Scientist: The target is a ribbon-helix-helix domain-containing protein from Rhodobacterales: MTQVPPVPAGRPVKHSLSLRGHRTSVSLEAEFWTAFRALAARRNLALNALAAQIDVRRGDVGLASAIRVAVLADLLDRVEDAGSSDRPPSPVEDFGTDR

The starting nanobody, numbered sequentially, is: QVQLVESGGGLVQAGDSLRLSCAASGRTSSLGSIAWFRQAPGKEREFVAAISWLFEFPYYADSVRGRFTISKDNAKNTVNLRMNSLKSEDTAIYYCAARPLDRVGRVSRARLYAYWGQGTQVTVSS

Computed backbone of the complex, before any changes:
């Protein structure tokens, strides 16, 4: 075997999101849709609300790429050292309790 | 390459609110997160809250969840910690810290934070 063949990637799946009254299409691999929905659930946000938050902060980066990076960054920020468990608080912290 | 200046500490009564601010300057584009840690006399430094720099996702220690709110003011390049329903157990020196983007791991780990402020005292009288 001269090279290990690449692992076949799942095709991106296209879904429509509503951002500030405008529909946009986003294509993400199934694993990223799962992780994106999980991120929204941890934050107690509707998926469109989380997408809008990412959209505002993405700058010149495409929305699909920004969503992948946001999902990855959040997971990396939660990575446990061996034998430790530390979970973030329930989603109320982002809904402007005092702001 | 990043400097942090804290403000807002003081003496308050149990049940009161207080707001800490952390002004960040220098090469802030290379940051992954800003966090607050605290240290009470005779105790180890402990994580309080963090906010991711780019997407502003908040993280809280269990002991402060629901009482403290971390936020970022992009116009002022500051990170704020609003502390409500303060208890005597919240008495500590509070430190602002910044984690470089390339230091990966749980945001609660103090060793990931390369830049530290001077600390500001919060005292909650019972």
């Amino acid at each position: 075997m001269t090279q290990v063949p690449p692992v076949p990637a799942g095709r991106p799946v296209k879904h429509s999101l509503s951002l500030r009254g405008h529909r946009t299409s986003v294509s993400l691999e199934a694993e990223f849709w799962t992780a994106f929905r999980a991120l929204a659930a941890r934050r107690n946000l509707a998926l469109n609300a989380l997408a809008a938050q990412i959209d505002v902060r993405r700058g010149d980066v495409g929305l699909a790429s920004a969503i992948r990076v946001a999902v990855l960054a959040d997971l990396l920020d939660r990575v446990e050292d061996a034998g430790s468990s530390d979970r973030p608080p329930s989603p109320v912290e982002d809904f402007g309790t005092d702001r | 390459q990043v400097q942090l200046v804290e403000s807002g500490g003081g003496l308050v009564q149990a049940g009161d609110s207080l707001r800490l601010s952390c002004a960040a300057s220098g090469r802030t584009s290379s940051l992954g997160s800003i966090a607050w840690f605290r240290q009470a006399p005779g105790k180890e430094r402990e994580f309080v809250a963090a906010i991711s720099w780019l997407f502003e996702f908040p993280y809280y220690a269990d002991s402060v969840r629901g009482r403290f709110t971390i936020s970022k003011d992009n116009a002022k390049n500051t990170v704020n910690l609003r502390m409500n329903s303060l208890k005597s157990e919240d008495t500590a020196i509070y430190y602002c810290a910044a984690r470089p983007l390339d230091r990966v791991g749980r945001v609660s780990r103090a060793r990931l934070y390369a830049y530290w402020g001077q600390g500001t005292q919060v005292t909650v009288s019972s």

Colleague: Every structure and effect on binding here comes from computation rather than experiment.

Scientist: The binder's Phe55, in CDR2, packs against the target's Ile54, Val69 and Ala70, with a backbone hydrogen bond to Gln53. Is Phe55→Gln worth synthesizing for tighter binding?

Colleague: No, it is predicted to bind worse than the starting design, our reference. No reliable pose emerges. A polar amide probably suits that hydrophobic patch poorly.

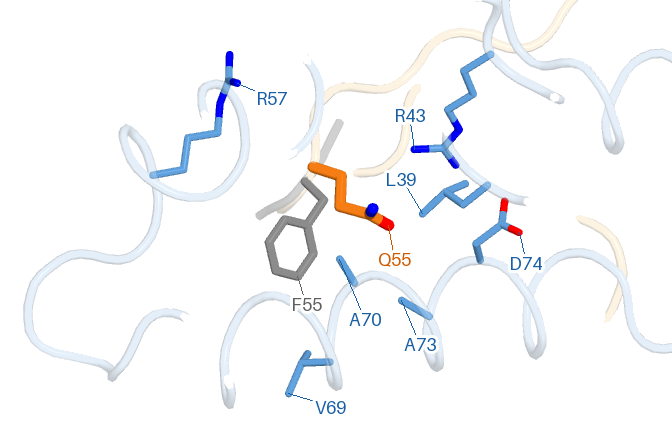
Phe55→Gln near the target's Arg57, Val69 and Ala70, with the old side chain gray, the new one orange and target residues blue. Dashes in these pictures mark polar contacts in a single prediction; only those that persist from model to model count as bonds in the text.

Scientist: In CDR3, Arg99 forms a salt bridge with the target's Asp77. Does Arg99→Glu bring about stronger binding?

Colleague: No, predicted binding weakens, and the binder's placement becomes uncertain. Reversing the charge presumably turns attraction into repulsion.

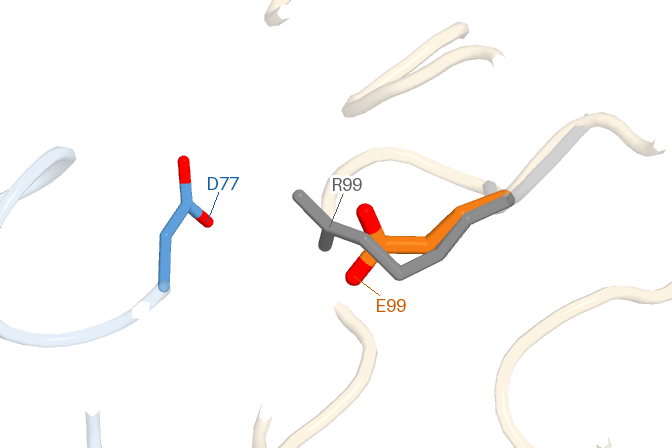
Arg99→Glu, overlaid on the reference pose, near the target's Asp77.

Scientist: CDR2's Tyr59 hydrogen-bonds to the target's Arg43, Asp74 and Asp77, and rests against Asp77. Were the binder to carry Tyr59→Lys, how would it fare?

Colleague: Worse than the reference, in a prediction with no dependable pose. Lysine might suit the aspartates, but it lacks the ring and a hydroxyl that both donates and accepts hydrogen bonds.

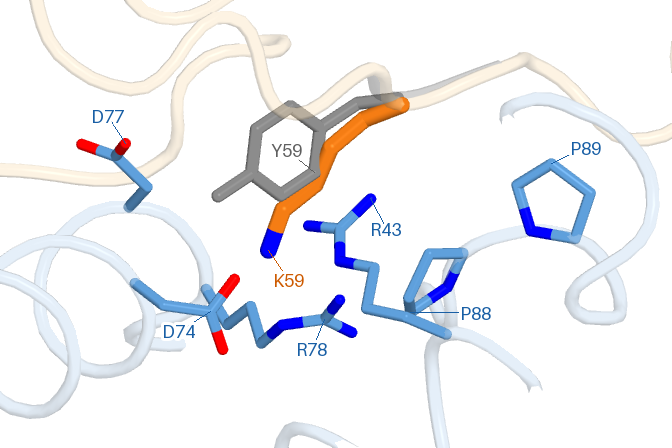
Tyr59→Lys, overlaid on the reference pose, near the target's Arg43, Asp74 and Asp77.

Scientist: Take Phe55→Trp, at the hydrophobic patch, with Val104→Pro, where the CDR3 valine touches the target's Leu76. Does this mutant bind less or more avidly?

Colleague: More avidly, as modelled, so it becomes the reference. The pose shifts. Trp55 loses the bond to Gln53 but covers the target's Arg57 and Ala66 as well as Ile54, Val69 and Ala70, while Pro104 makes no lasting contact. The larger ring may fill the patch better, though either mutation could be responsible.

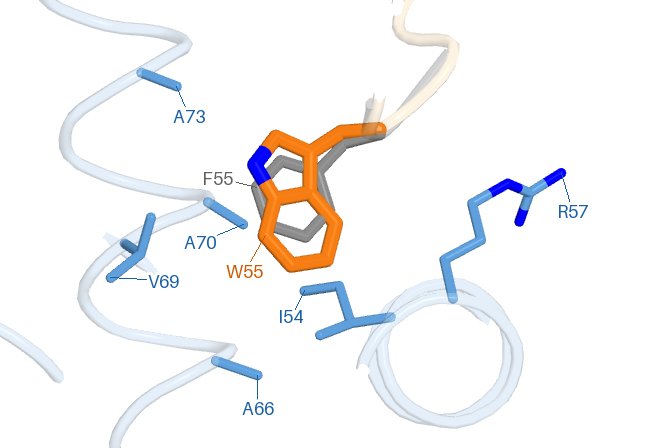
Phe55→Trp, with the old binder overlaid on the new pose, among the target's Ile54, Arg57, Ala66, Val69 and Ala70.

Scientist: The binder's Phe57 lies against the target's Leu39, Arg43, Leu50, Ala70 and Asp74, and Tyr59 now also touches Arg78. Is Phe57→Tyr with Tyr59→Ser worth making?

Colleague: No, it is expected to bind far worse, and no convincing complex forms. An added hydroxyl may fit badly among the leucines, and serine probably cannot reach tyrosine's partners. The two effects cannot be separated.

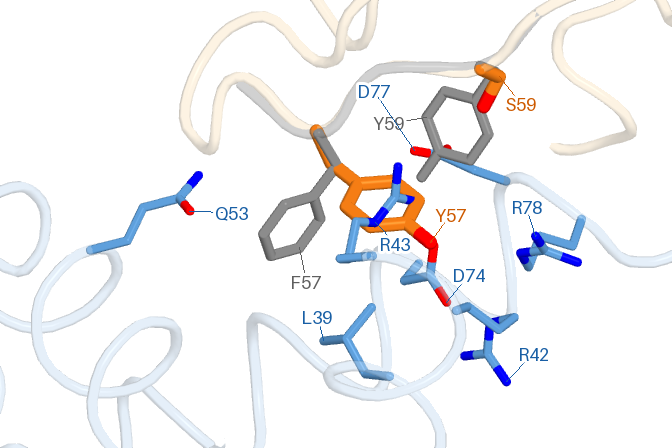
Phe57→Tyr and Tyr59→Ser, overlaid on the reference pose, near the target's Leu39, Arg43, Asp74 and Asp77.

Scientist: Trp55 spans the target's patch around Ile54 and Val69. Does Trp55→Tyr strengthen binding?

Colleague: No, computed binding weakens, with no trustworthy pose. Tyrosine is smaller and ends in a polar group, so the patch seems to prefer a broad, hydrophobic face.

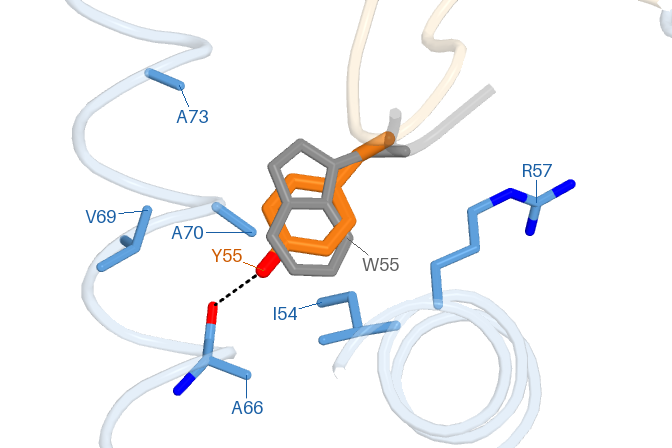
Trp55→Tyr near the target's Ile54, Ala66, Val69 and Ala70.

Scientist: CDR2's Ser52 only grazes the target's Asp77. CDR3's Arg106 hydrogen-bonds to the target's Arg78 backbone and pairs with Glu80. How would Ser52→Tyr with Arg106→Pro fare?

Colleague: Far worse than the reference, by prediction, and the docking is unresolved. Tyrosine may crowd the site, while proline gives up arginine's polar contacts and restricts the backbone. Either could be the cause.

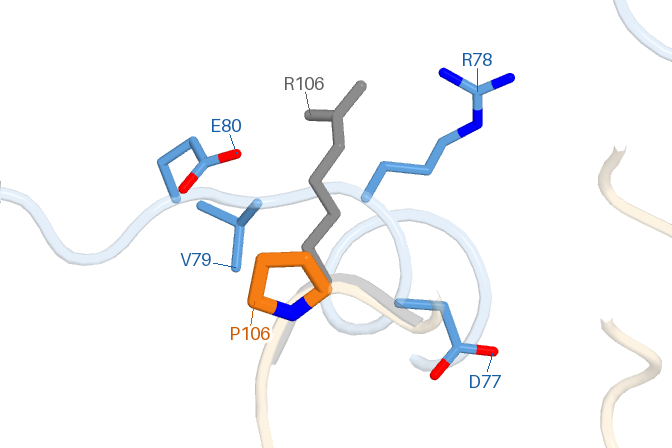
Arg106→Pro, overlaid on the reference pose, near the target's Arg78, Val79 and Glu80.

Scientist: CDR3's Val107 packs against the target's Asp77, and their backbones share a hydrogen bond. Does Val107→Ile bind less or more avidly?

Colleague: More avidly in the prediction, and it is the new reference. Ile107 keeps the same contacts, so they don't explain the gain. Its extra carbon may make the packing snugger.

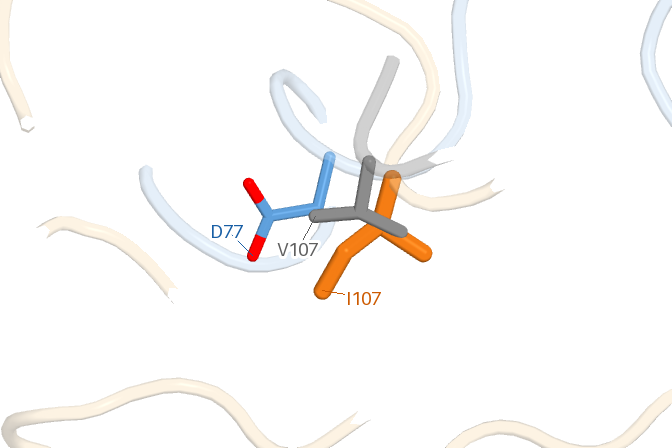
Val107→Ile beside the target's Asp77.

Scientist: Arg99 still pairs with the target's Asp77. Is Arg99→Lys worth synthesizing?

Colleague: Probably not; predicted binding looks about unchanged, so we keep arginine. The pose shifts, yet Lys99 retains the salt bridge. Given the glutamate result, positive charge appears to be what counts.

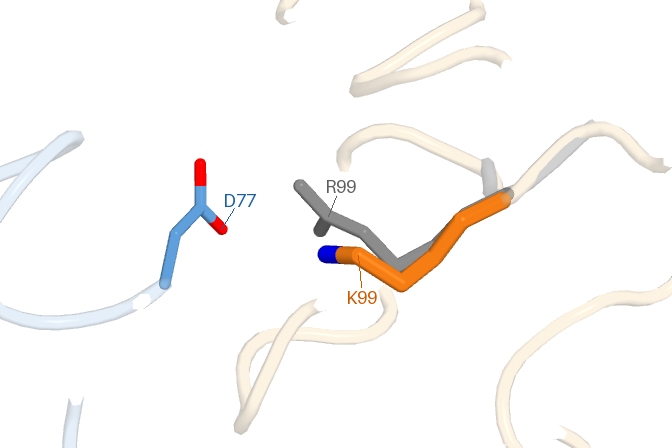
Arg99→Lys, with the old binder overlaid on the new pose, beside the target's Asp77.

Scientist: CDR3's Gly105 brushes the target's Leu76, Asp77 and Val79, and Arg106 bonds to the target's Arg78 backbone. Does Gly105→Arg with Arg106→Tyr bring stronger binding?

Colleague: No, modelled binding weakens sharply, and the binder finds no clear position. There may be no room for arginine in glycine's place, although the tyrosine could contribute too.

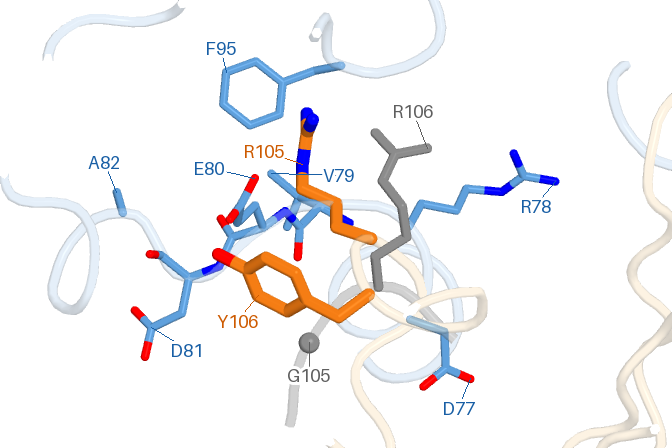
Gly105→Arg and Arg106→Tyr, overlaid on the reference pose, near the target's Asp77, Arg78, Val79 and Glu80.

Scientist: CDR2's Glu56 packs and forms a salt bridge with the target's Arg57, while Tyr59 bonds to Arg43, Asp74 and Asp77. How would Glu56→Asp with Tyr59→Thr fare?

Colleague: It is predicted to fall far below the reference, without a credible pose. Both replacements are shorter, so either may fail to reach its partners.

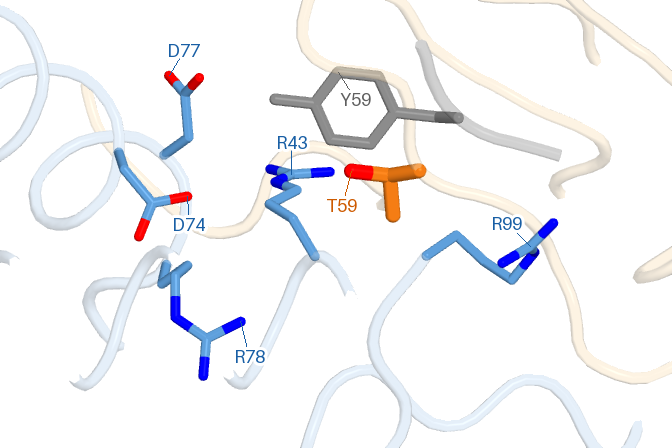
Tyr59→Thr near the target's Arg43, Asp74, Asp77 and Arg78.

Scientist: Ser52 makes only glancing contact with the target's Asp77. Does Ser52→Asn bind less or more avidly?

Colleague: More avidly, as computed, and we carry it forward. Asn52 hydrogen-bonds to Asp77. Its amide probably reaches a partner that serine falls just short of, without much added bulk.

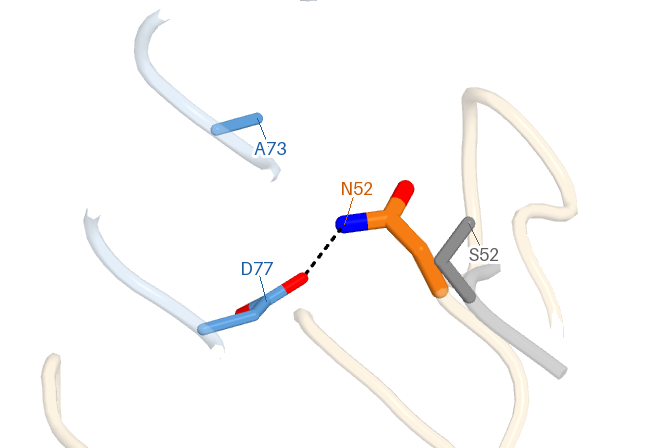
Ser52→Asn near the target's Ala73 and Asp77.

Scientist: Gly105 still skims the target's Leu76, Asp77 and Val79. Is Gly105→Ile worth making?

Colleague: No, it is expected to bind far worse. Ile105 packs against Leu76 and Asp77, but the pose shifts. Asn52 loses its bond to the target's Asp77, Trp55 its packing on Val69, and Tyr59 its packing on Arg43. The new bulk seems to lever CDR2 out of place.

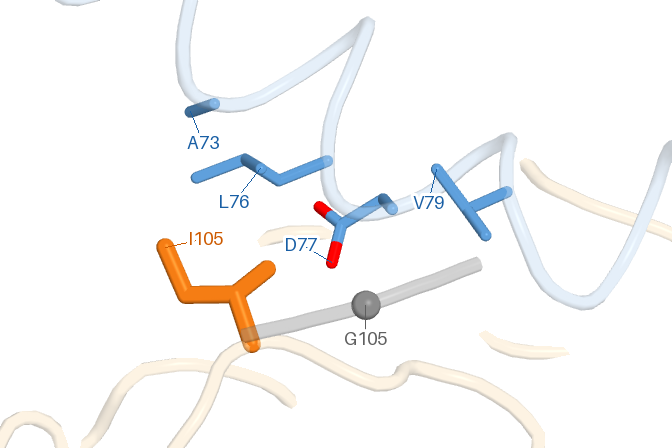
Gly105→Ile near the target's Leu76, Asp77 and Val79.

Scientist: CDR2's Leu54 hardly contacts the target's Arg57. Arg106 now has a backbone hydrogen bond with the target's Val79, plus packing and a salt bridge with Glu80. Does Leu54→Arg with Arg106→His strengthen binding?

Colleague: Yes, stronger binding is predicted, making this the reference. Arg54 hydrogen-bonds to the backbone of the target's Arg58. His106 gives up the backbone bond and salt bridge, but lies against Arg78, Val79 and Glu80 and hydrogen-bonds to Glu80. Arginine's reach, histidine's compact polar ring, or both may help.

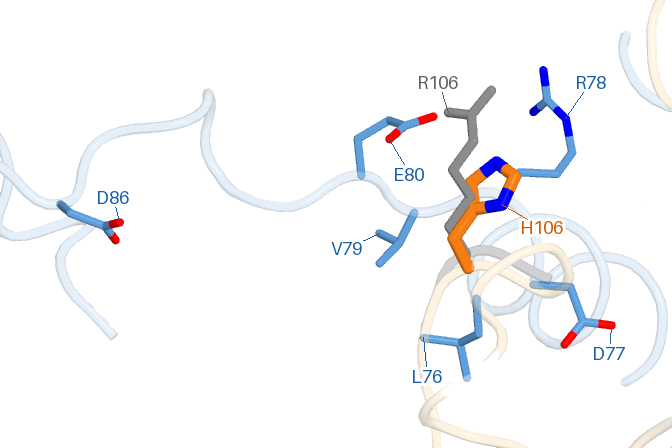
Arg106→His beside the target's Arg78, Val79 and Glu80.

Scientist: How would Gly105→Ser fare, at that light contact with the target's Leu76, Asp77 and Val79?

Colleague: Far worse than the reference, according to the prediction. Ser105 touches Leu76, but neighboring His106 loses its packing on Arg78 and its bond to Glu80. Since even serine is costly, the loop probably needs glycine's tiny size or backbone freedom.

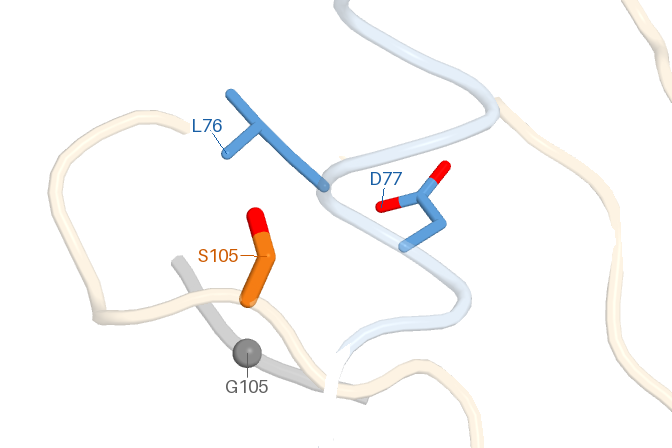
Gly105→Ser near the target's Leu76 and Asp77.

Scientist: Ile107 retains its packing and backbone hydrogen bond with the target's Asp77. Does Ile107→Pro bind less or more avidly?

Colleague: Much less avidly, as modelled. Pro107 still touches Asp77, but the backbone bond disappears, probably because proline has no amide hydrogen to donate. Asn52 also loses its bond to Asp77, and His106 its packing on Val79 and bond to Glu80. A restored bond from Tyr59 to Asp77, and Pro104 packing on the target's Leu76, don't compensate.

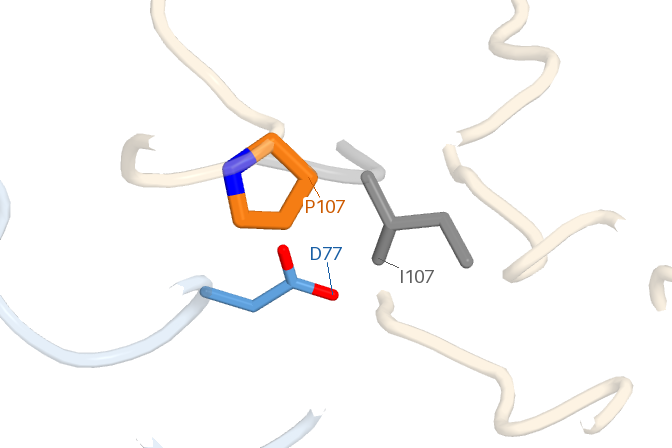
Ile107→Pro beside the target's Asp77.

Scientist: CDR2's Pro58 has a backbone hydrogen bond to the target's Arg43. Tyr59 bonds to Arg43 and Asp74 and packs against Arg43, Asp77 and Arg78. Is Pro58→Asn with Tyr59→Leu worth synthesizing?

Colleague: No, it is predicted to bind worse. Asn58 scarcely meets Arg43, Leu59 only grazes Arg78, and His106 loses its bond to the target's Glu80. Leucine's side chain cannot hydrogen-bond, and losing proline may loosen the loop, but their shares are unclear.

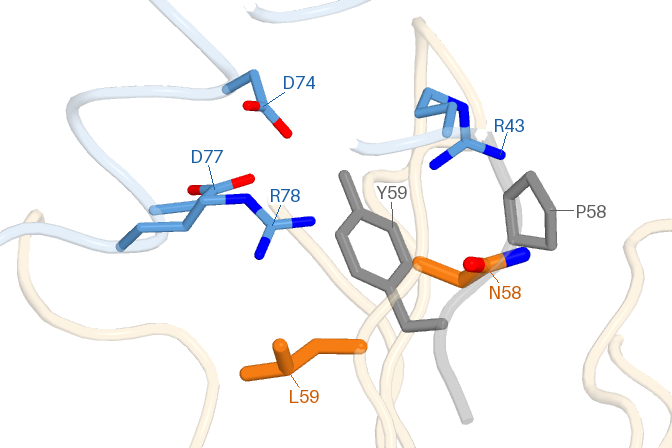
Pro58→Asn and Tyr59→Leu near the target's Arg43, Asp74, Asp77 and Arg78.

Scientist: Which design comes out best overall?

Colleague: The one carrying Ser52→Asn, Leu54→Arg, Phe55→Trp, Val104→Pro, Arg106→His and Val107→Ile. It has a confidently modelled interface and is predicted to bind far better than the start: QVQLVESGGGLVQAGDSLRLSCAASGRTSSLGSIAWFRQAPGKEREFVAAINWRWEFPYYADSVRGRFTISKDNAKNTVNLRMNSLKSEDTAIYYCAARPLDRPGHISRARLYAYWGQGTQVTVSS

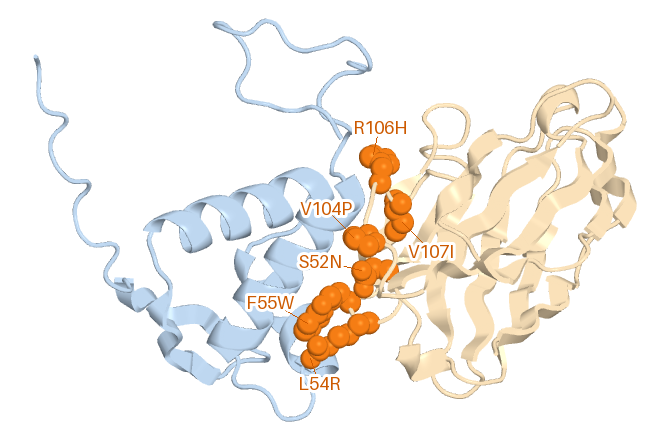
The final complex, with the target pale blue, the binder pale orange and side chains that differ from the start as orange spheres.

Scientist: What does this target want from a binder?

Colleague: The predictions favor hydrophobic aromatic rings against its helices: Trp55 over the target's Ile54, Ala66, Val69 and Ala70, and Phe57 against Leu39 and Leu50. Around the target's Asp77, they favor a positive charge at binder position 99, Asn52 as a hydrogen-bond partner, and Ile107 with its backbone bond intact. Tyr59 links the target's Arg43 and Asp74, and every mutant replacing it is predicted to bind worse.

At the edges, the binder's Arg54, Glu56 and Pro58 engage the target's Arg58, Arg57 and Arg43, respectively. His106 meets the target's Glu80, and the binder's Arg109 and Arg111 pair with Asp81, though none of these edge residues is tested alone.

The predictions argue against glutamine or tyrosine at binder position 55, negative charge at 99, proline at 107 and replacing Gly105. An added contact seems to help only when the rest of the interface survives it.